# A nanobody against a RidA family protein

The target is a RidA family protein from Chloroflexota: MFEQTRIPVRSALAETFPYSRAVRIGSIITVSGTGAYSPDGQIVGPHDPYQQAVRIYQIIDDALRHFGVTRDDVAHVGIHLTHIAHWEAVGRAHKEYFFSEPPSVTLTQVSGLLYPEMLVLIDAMAVIA

The starting nanobody is: DVQLVESGGGLVQAGGSLGLSCAASGTISSDLGAGWYRQAPGKQREMVATSTASGFTFYADSAKGRFTISRDNAKNTVYLQMNSLKPEDTAVYYCNYFDNVGEGTQLQYWGQGTQVTVSS

The predicted pose of the binder on its target:
């Protein structure tokens, strides 16, 4: 049996669609698809994919720190865009965050995300050595 | 119980600078994020800047390049240095501490606010 811990989510969305912010099972940490939410629940940068990505990585970084790992332990990120043309702006935030050892990456355009203002959603997986 | 006390607000001429600080009293987790919001008369409250406990910062477009958030975790104090102030920066400024990721992602502490007025 593997050790399990999780960061819970307490929100109206989580009551309808239960999920955790992040989960650790053994040496694997997964971080749920993360939007650019301000602390009070609004999407920041509603027309600025760069700002959204910076905010998203701020949240992901805190989730990683909760488990005692850092950006350098991230093995994979999934980046989901509503418009593929946003890839360069998001790529800039990504490069700033992963300035040392980059993870593997999947970058895709999707037909939509949960809210019209949400331009970017990023998930992550880290591995504890 | 935790109390947040803002200071540093006041009246300043356009183009001027003002430094805000917010000290937390009581027991507060060193892992919380901290930030500044503002609310102008007749407008919705808006986020201005945030910083994680490790110093990872985020700025709204209206603040980027002019405002700097910093924090002293040993003193449980968060600062906002505001430069090149404009009349549209006139607002009540609120500090907060919040949990980005922990069990109550809605866990937040708020100050009472400090008035910033920028005259033309």
């Amino acid at each position: 049996m593997f050790e399990q811990t999780r960061i819970p989510v307490r929100s109206a969305l989580a009551e309808t669609f239960p999920y955790s912010r992040a989960v650790r099972i053994g040496s694997i940490i997964t971080v749920s698809g993360t939007g650019a939410y301000s602390p009070d629940g609004q999407i920041v940068g509603p027309h600025d994919p760069y700002q959204q990505a910076v905010r998203i990585y701020q949240i992901i970084d805190d989730a990683l720190r909760h488990f005692g790992v850092t950006r350098d332990d991230v093995a994979h990120v999934g980046i989901h865009l509503t418009h593929i043309a946003h890839w360069e702006a998001v790529g800039r935030a990504h490069k700033e965050y992963f300035f040392s050892e980059p993870p593997s990456v999947t970058l895709t355009q999707v037909s939509g995300l949960l809210y019209p203002e949400m331009l970017v959603l990023i998930d992550a997986m880290a591995v504890i050595a | 119980d935790v109390q947040l006390v803002e200071s540093g607000g006041g009246l300043v001429q356009a183009g001027g600078s003002l430094g805000l600080s917010c000290a937390a009293s009581g027991t507060i987790s060193s892992d919380l994020g901290a930030g500044w919001y503002r609310q102008a008369p007749g407008k919705q409250r808006e986020m201005v800047a945030t910083s994680t406990a490790s110093g990872f910062t985020f700025y709204a477009d209206s603040a980027k390049g002019r405002f700097t958030i910093s924090r002293d975790n040993a003193k449980n104090t968060v600062y906002l240095q505001m430069n090149s102030l404009k009349p549209e920066d006139t607002a009540v400024y609120y500090c907060n501490y919040f949990d980005n990721v922990g069990e109550g992602t809605q866990l937040q502490y708020w100050g009472q606010g400090t008035q910033v007025t920028v005259s033309s």

The site centers on a target helix carrying Q51, V54, R55, Q58, D61, D62 and R65, with a neighboring loop around P39. The nanobody lays CDR2 along the helix, reaches R65 with CDR1, and touches both helix and loop with CDR3. Nanobody residues are numbered sequentially, without an antibody scheme. All structures here are models, and every effect on binding is computed from them, not measured. Each mutant is built on and compared with the reference, the best design so far.

(1) N100→S + V101→I + Q108→K is predicted to bind far worse. In the starting CDR3, N100 hydrogen-bonds to target R55 and D62, V101 rests against target I7, R21, D62 and A63, and Q108 bonds to the backbone of target P39. The mutant yields no reliable arrangement, so the damage cannot be localized.

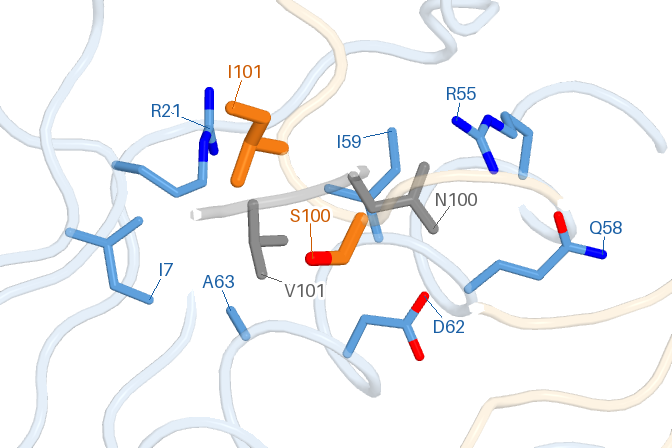
V101→I and N100→S near target R21, R55 and D62, with old side chains gray, new ones orange and target residues blue. In every panel, a dashed line is a polar contact in that particular model; only those that persist from model to model count as bonds in the text.

(2) S51→I + F98→Y is predicted to be harmful. CDR2 position 51 still only grazes target Q58, and the CDR3 ring at 98 stays on target P39. Elsewhere, binder Y37 and F56 lose packing on target D40 and D61, respectively. The substituted residues' own contacts offer no explanation.

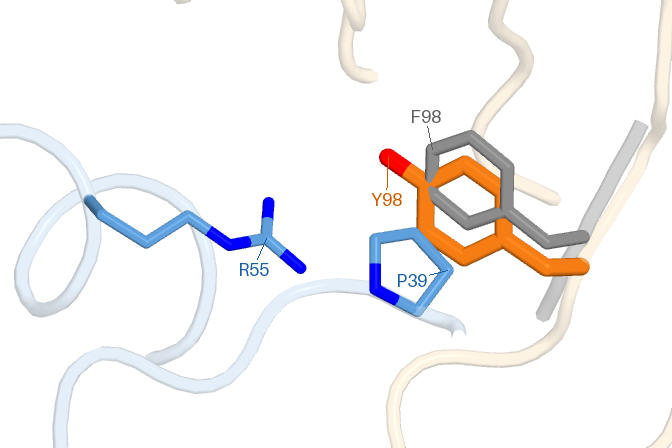
F98→Y beside target P39 and R55.

(3) F58→M + V101→P is predicted to bind better and becomes the reference. Methionine covers the same target patch as phenylalanine (V44, Q51, V54 and R55), while proline gives up most of valine's packing. The nanobody shifts: framework Y37 and M47 lose contacts, but CDR2 gains hydrogen bonds from T52 and S54 to target D61, and A53 settles against target R65.

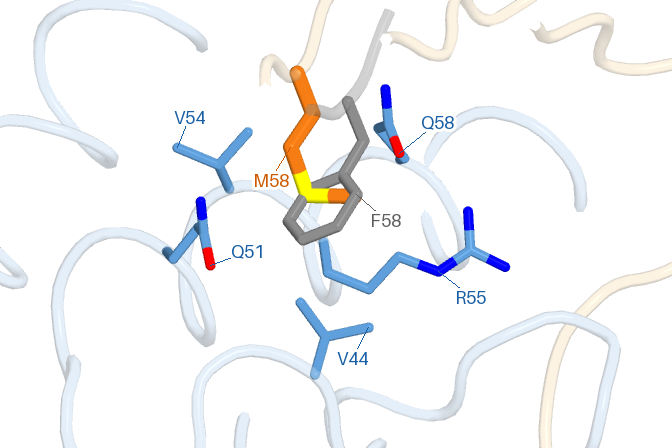
F58→M among target V44, Q51, V54 and R55.

(4) With P101→V + Q108→N, predicted binding is weaker. Valine regains packing on target R21, but the shorter asparagine loses glutamine's bond to the target P39 backbone. The binder's T52 and A53 contacts gained in mutant 3 also disappear.

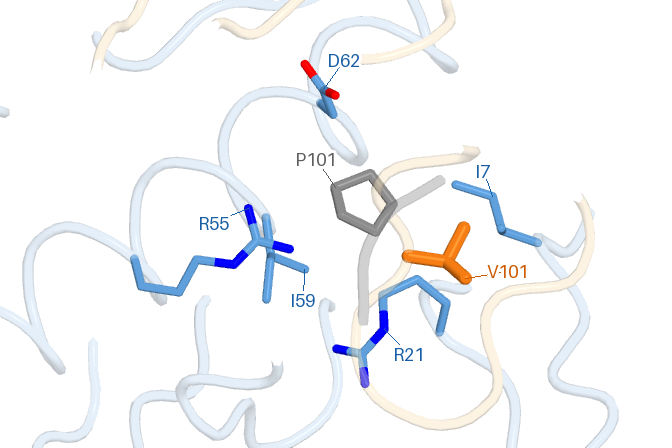
P101→V near target I7, R21 and D62.

(5) F56→L + E103→L is predicted to destabilize the complex. In CDR2, leucine keeps the backbone bond to target Q58 but no longer reaches target V54, Y57 or E96. In CDR3, leucine cannot replace glutamate's hydrogen bond to target Y19 and makes no lasting contact. Either loss could account for the result.

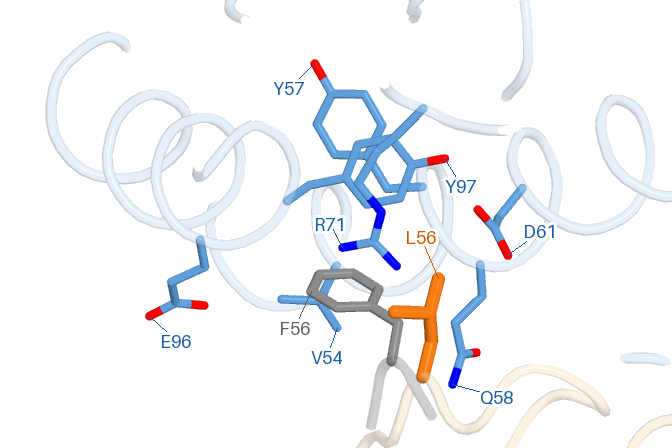
F56→L among target V54, Y57, Q58 and Y97.

(6) A53→Y + M58→F + N100→D is predicted to be very harmful. It enlarges two residues packed on the target helix and adds a negative charge to CDR3. No dependable complex emerges to show which matters.

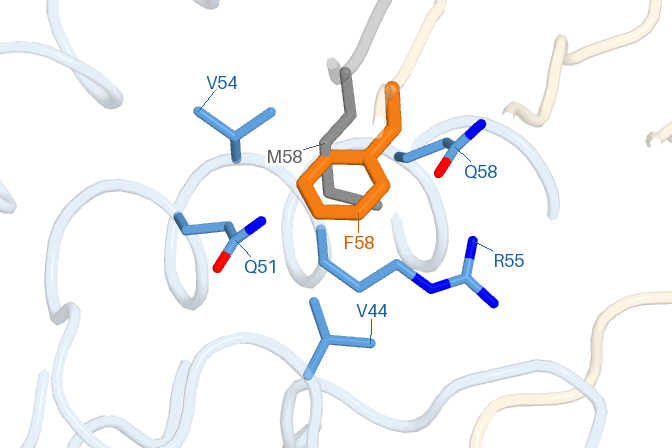
M58→F beside target V44, Q51, V54 and R55.

(7) For G102→W + E103→W + G104→E, predicted binding is much weaker, and the model finds no convincing placement. Binder E103 had engaged target Y19 and Y37, flanked by glycines that hardly touched the target. Those glycines may permit a loop shape that bulky residues cannot adopt.

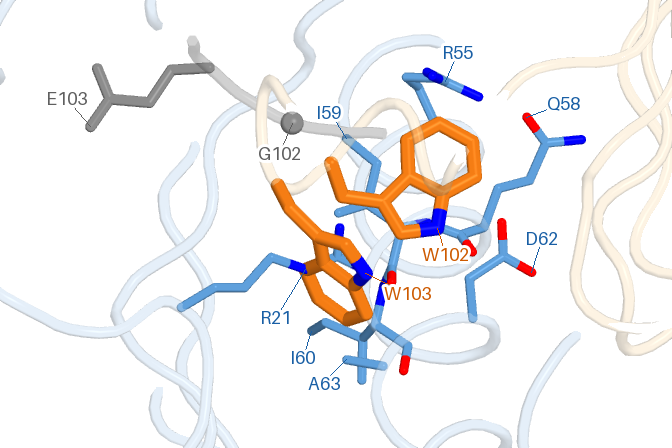
E103→W and G102→W laid onto the reference's pose, near target R21, R55, I59 and D62.

(8) T52→S + T57→P + F98→Y is predicted to stabilize the complex greatly, and all three substitutions carry forward. Serine keeps threonine's hydrogen bond to target D61 and now packs against it too, while the binder's A53 backbone gains a bond to target D62. Proline, like threonine, only brushes the helix, and tyrosine stays on target P39. A smaller residue at 52 and a stiffer backbone at 57 may seat CDR2 more closely, but none is tested alone.

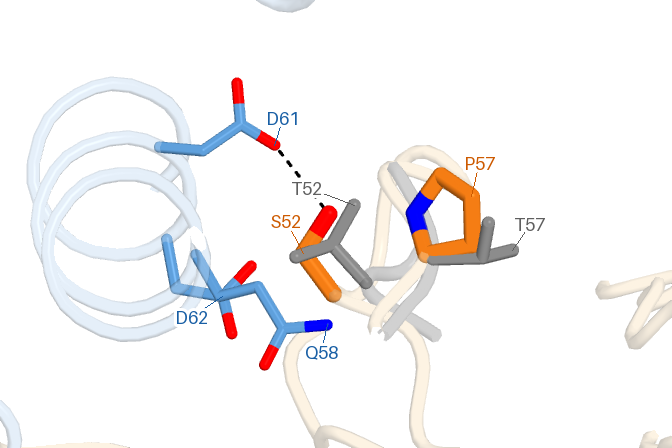
T52→S and T57→P near target Q58, D61 and D62.

(9) F56→L + P57→L + T105→S is predicted to bind worse. Leucine 56 again covers less of the target than the ring, and binder S52 loses its hold on target D61. In CDR3, residue 105 moves from target R10 to P39. Both mutants carrying leucine 56 fare poorly, though each has other substitutions.

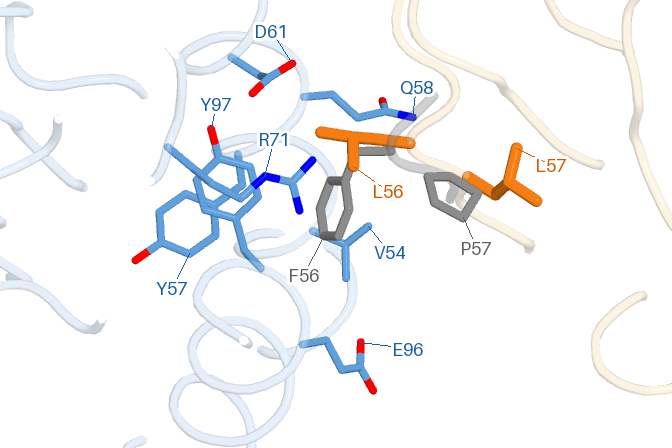
F56→L and P57→L near target V54, Y57, Q58 and Y97.

(10) G33→A is predicted to be helpful and gives the new reference. This CDR1 position only skims target D62, before and after. The contact changes lie in CDR3, where T105 leaves target R10 to pack and hydrogen-bond at P39, and Q106 moves the opposite way. The added methyl presumably acts indirectly, perhaps by steadying the loops.

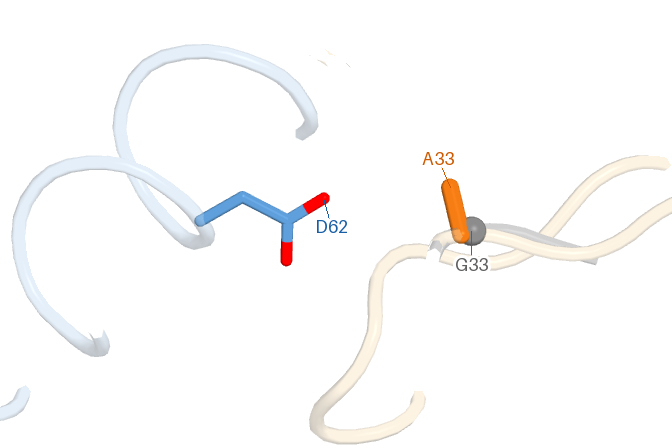
G33→A near target D62.

(11) D31→N + S52→R + Y59→F is predicted to destabilize the complex severely, and no credible pose remains. Asparagine lacks the charge for D31's salt bridge to target R65, and arginine may be too large for serine's place against target Q58 and D61. Binder Y59 had bonded to target Q51 through its backbone, which phenylalanine retains.

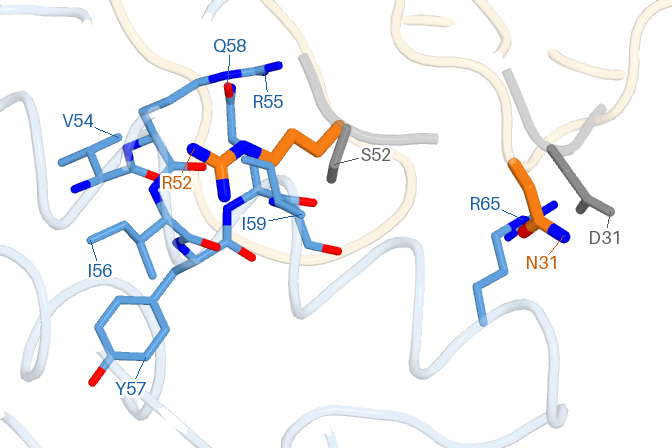
S52→R and D31→N laid onto the reference's pose, near target Y57, Q58 and R65.

(12) S54→K alone is predicted to bind far worse, with no trustworthy model of the complex. Serine had hydrogen-bonded to target D61. Lysine might seem a good partner for that acid, but target R65 and R71 lie nearby, so its length and positive charge probably fit badly.

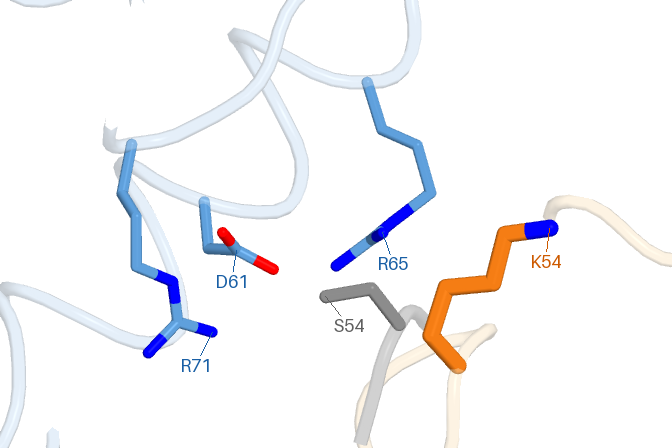
S54→K near target D61, R65 and R71.

(13) A33→V is predicted to be strongly harmful. Valine makes no more contact with target D62 than alanine, yet binder M58 loses target Q51 and T105 releases target P39. With glycine and valine both inferior, the position seems to suit a methyl but not a branched side chain.

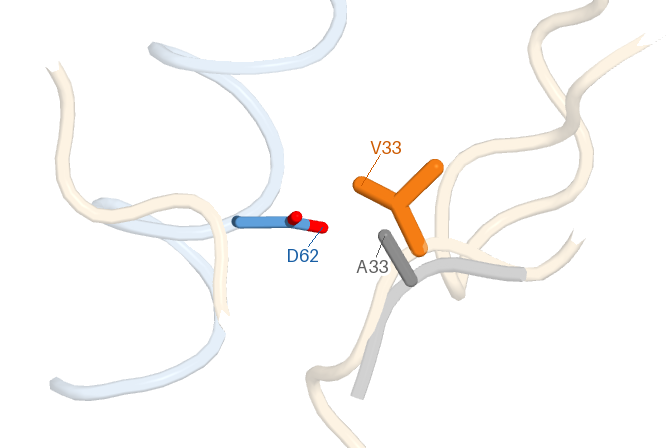
A33→V near target D62.

(14) Predicted binding falls sharply with S30→Q + D31→M + Y59→F. CDR1 loses both the backbone bond from position 30 and the salt bridge from 31 to target R65, and some CDR3 contacts lapse. Phenylalanine 59 keeps its backbone bond to target Q51, so the CDR1 substitutions are the likelier cause.

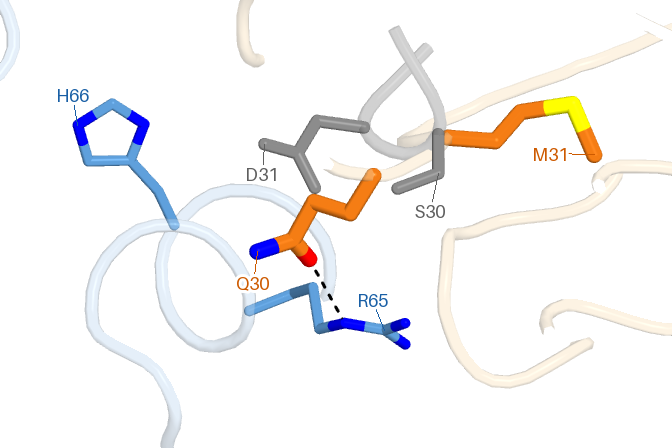
D31→M and S30→Q beside target R65 and H66.

(15) M58→F is predicted to bind much worse. The ring touches the same four target residues as methionine, but binder S52 loses packing on target Q58 and D61, and F56 loses target E96. Flexible methionine may let the rest of CDR2 sit closer. This isolated reversal supports a role for F58→M in mutant 3.

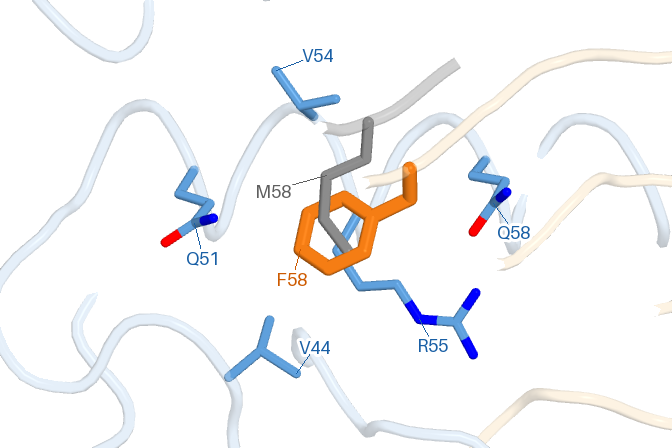
M58→F against target V44, Q51, V54 and R55.

(16) S52→G + G104→S is predicted to destabilize the complex markedly. Glycine forfeits serine's packing and its hydrogen bond to target D61, and binder Y98 loses a bond to target R55. New CDR3 contacts, including S104 to the target R10 backbone and a salt bridge from E103 to target R21, evidently do not compensate.

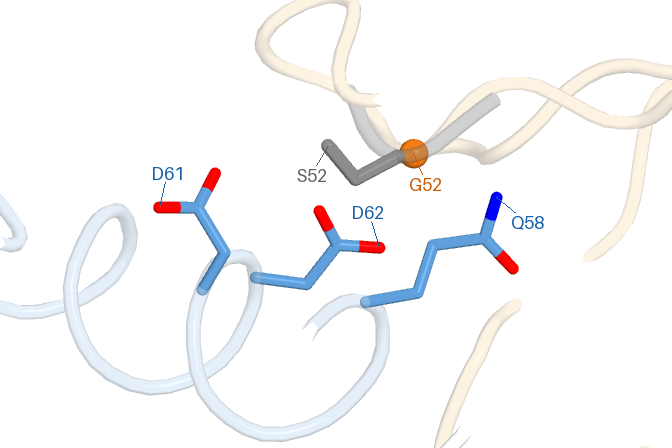
S52→G near target Q58, D61 and D62.

(17) S52→T + F56→Y makes predicted binding far weaker. Threonine still bonds to target D61 but packs on D62 instead, and tyrosine loses target E96 without gaining a hydrogen bond. Binder Y98 and T105 also lose bonds. Each substitution adds a little bulk where space may be tight, but their effects cannot be separated.

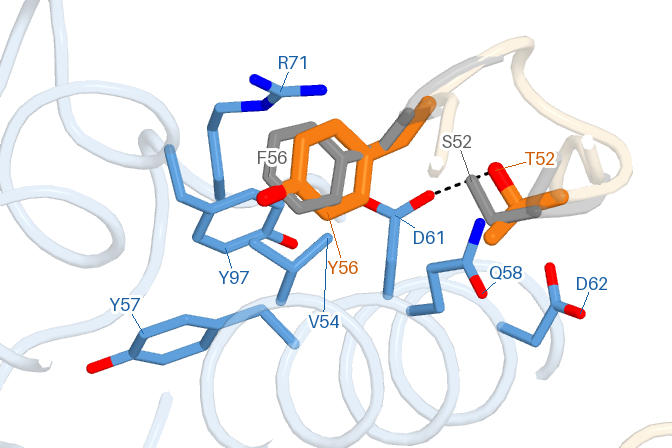
F56→Y and S52→T near target Y57, Q58, D61 and Y97.

(18) Q106→W is predicted to bind worse. Tryptophan spreads over target Y37, S38, P39 and R55 but gives up glutamine's bond to the target R10 backbone. Binder T105 leaves target P39, and Q108 loses its bond to target D40. The large ring apparently displaces useful polar contacts.

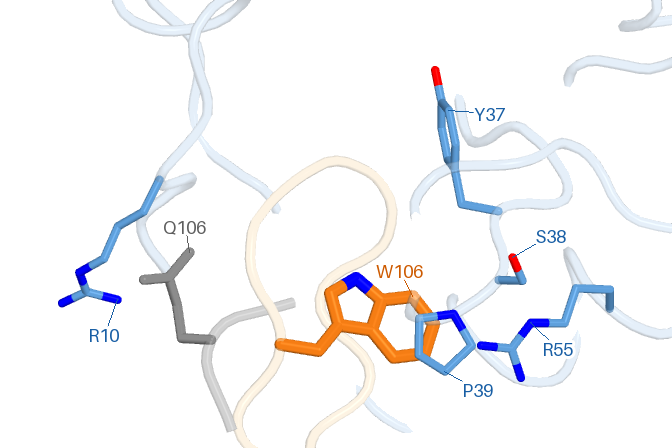
Q106→W among target R10, Y37, S38, P39 and R55.

The best design overall is mutant 10, which has a confidently modelled interface and is predicted to bind far better than the start. It carries G33→A + T52→S + T57→P + F58→M + F98→Y + V101→P: DVQLVESGGGLVQAGGSLGLSCAASGTISSDLAAGWYRQAPGKQREMVATSSASGFPMYADSAKGRFTISRDNAKNTVYLQMNSLKPEDTAVYYCNYYDNPGEGTQLQYWGQGTQVTVSS

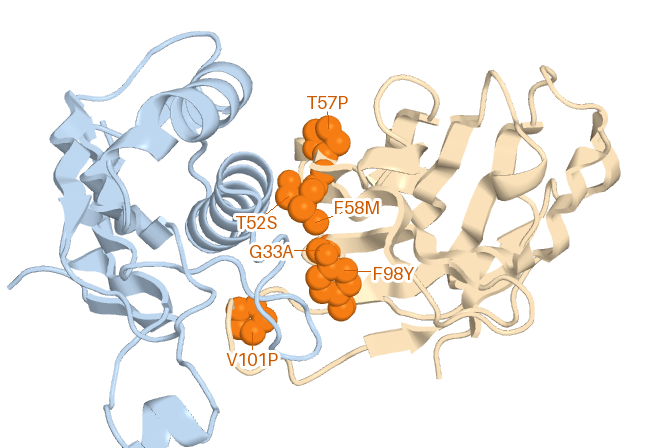
The final complex, with the target pale blue, the binder pale orange and side chains that differ from the start as orange spheres.

Against this target, the predictions favor a CDR2 fitted closely to the helix. Small hydroxyl side chains at binder 52 and 54 engage target D61, phenylalanine at 56 spans target V54, Y57, Q58, E96 and Y97, and methionine at 58 covers target V44, Q51, V54 and R55. In CDR1 they favor an acid at 31 for target R65, and alanine at 33. The favored CDR3 is largely polar: Y98 and N100 bond to target R55, E103 to S11 and Y19, and T105, Q106 and Q108 to P39, R10 and D40, respectively. The prolines at 57 and 101 and the tyrosine at 98 entered only in combinations, so their individual worth is uncertain.

Single substitutions argue most clearly against valine at 33, lysine at 54, phenylalanine at 58 and tryptophan at 106. Combined ones also caution against removing the acids at 31 and 103 or replacing S52 and F56. Here the predictions tend to reward close fit and preserved hydrogen bonds over added bulk.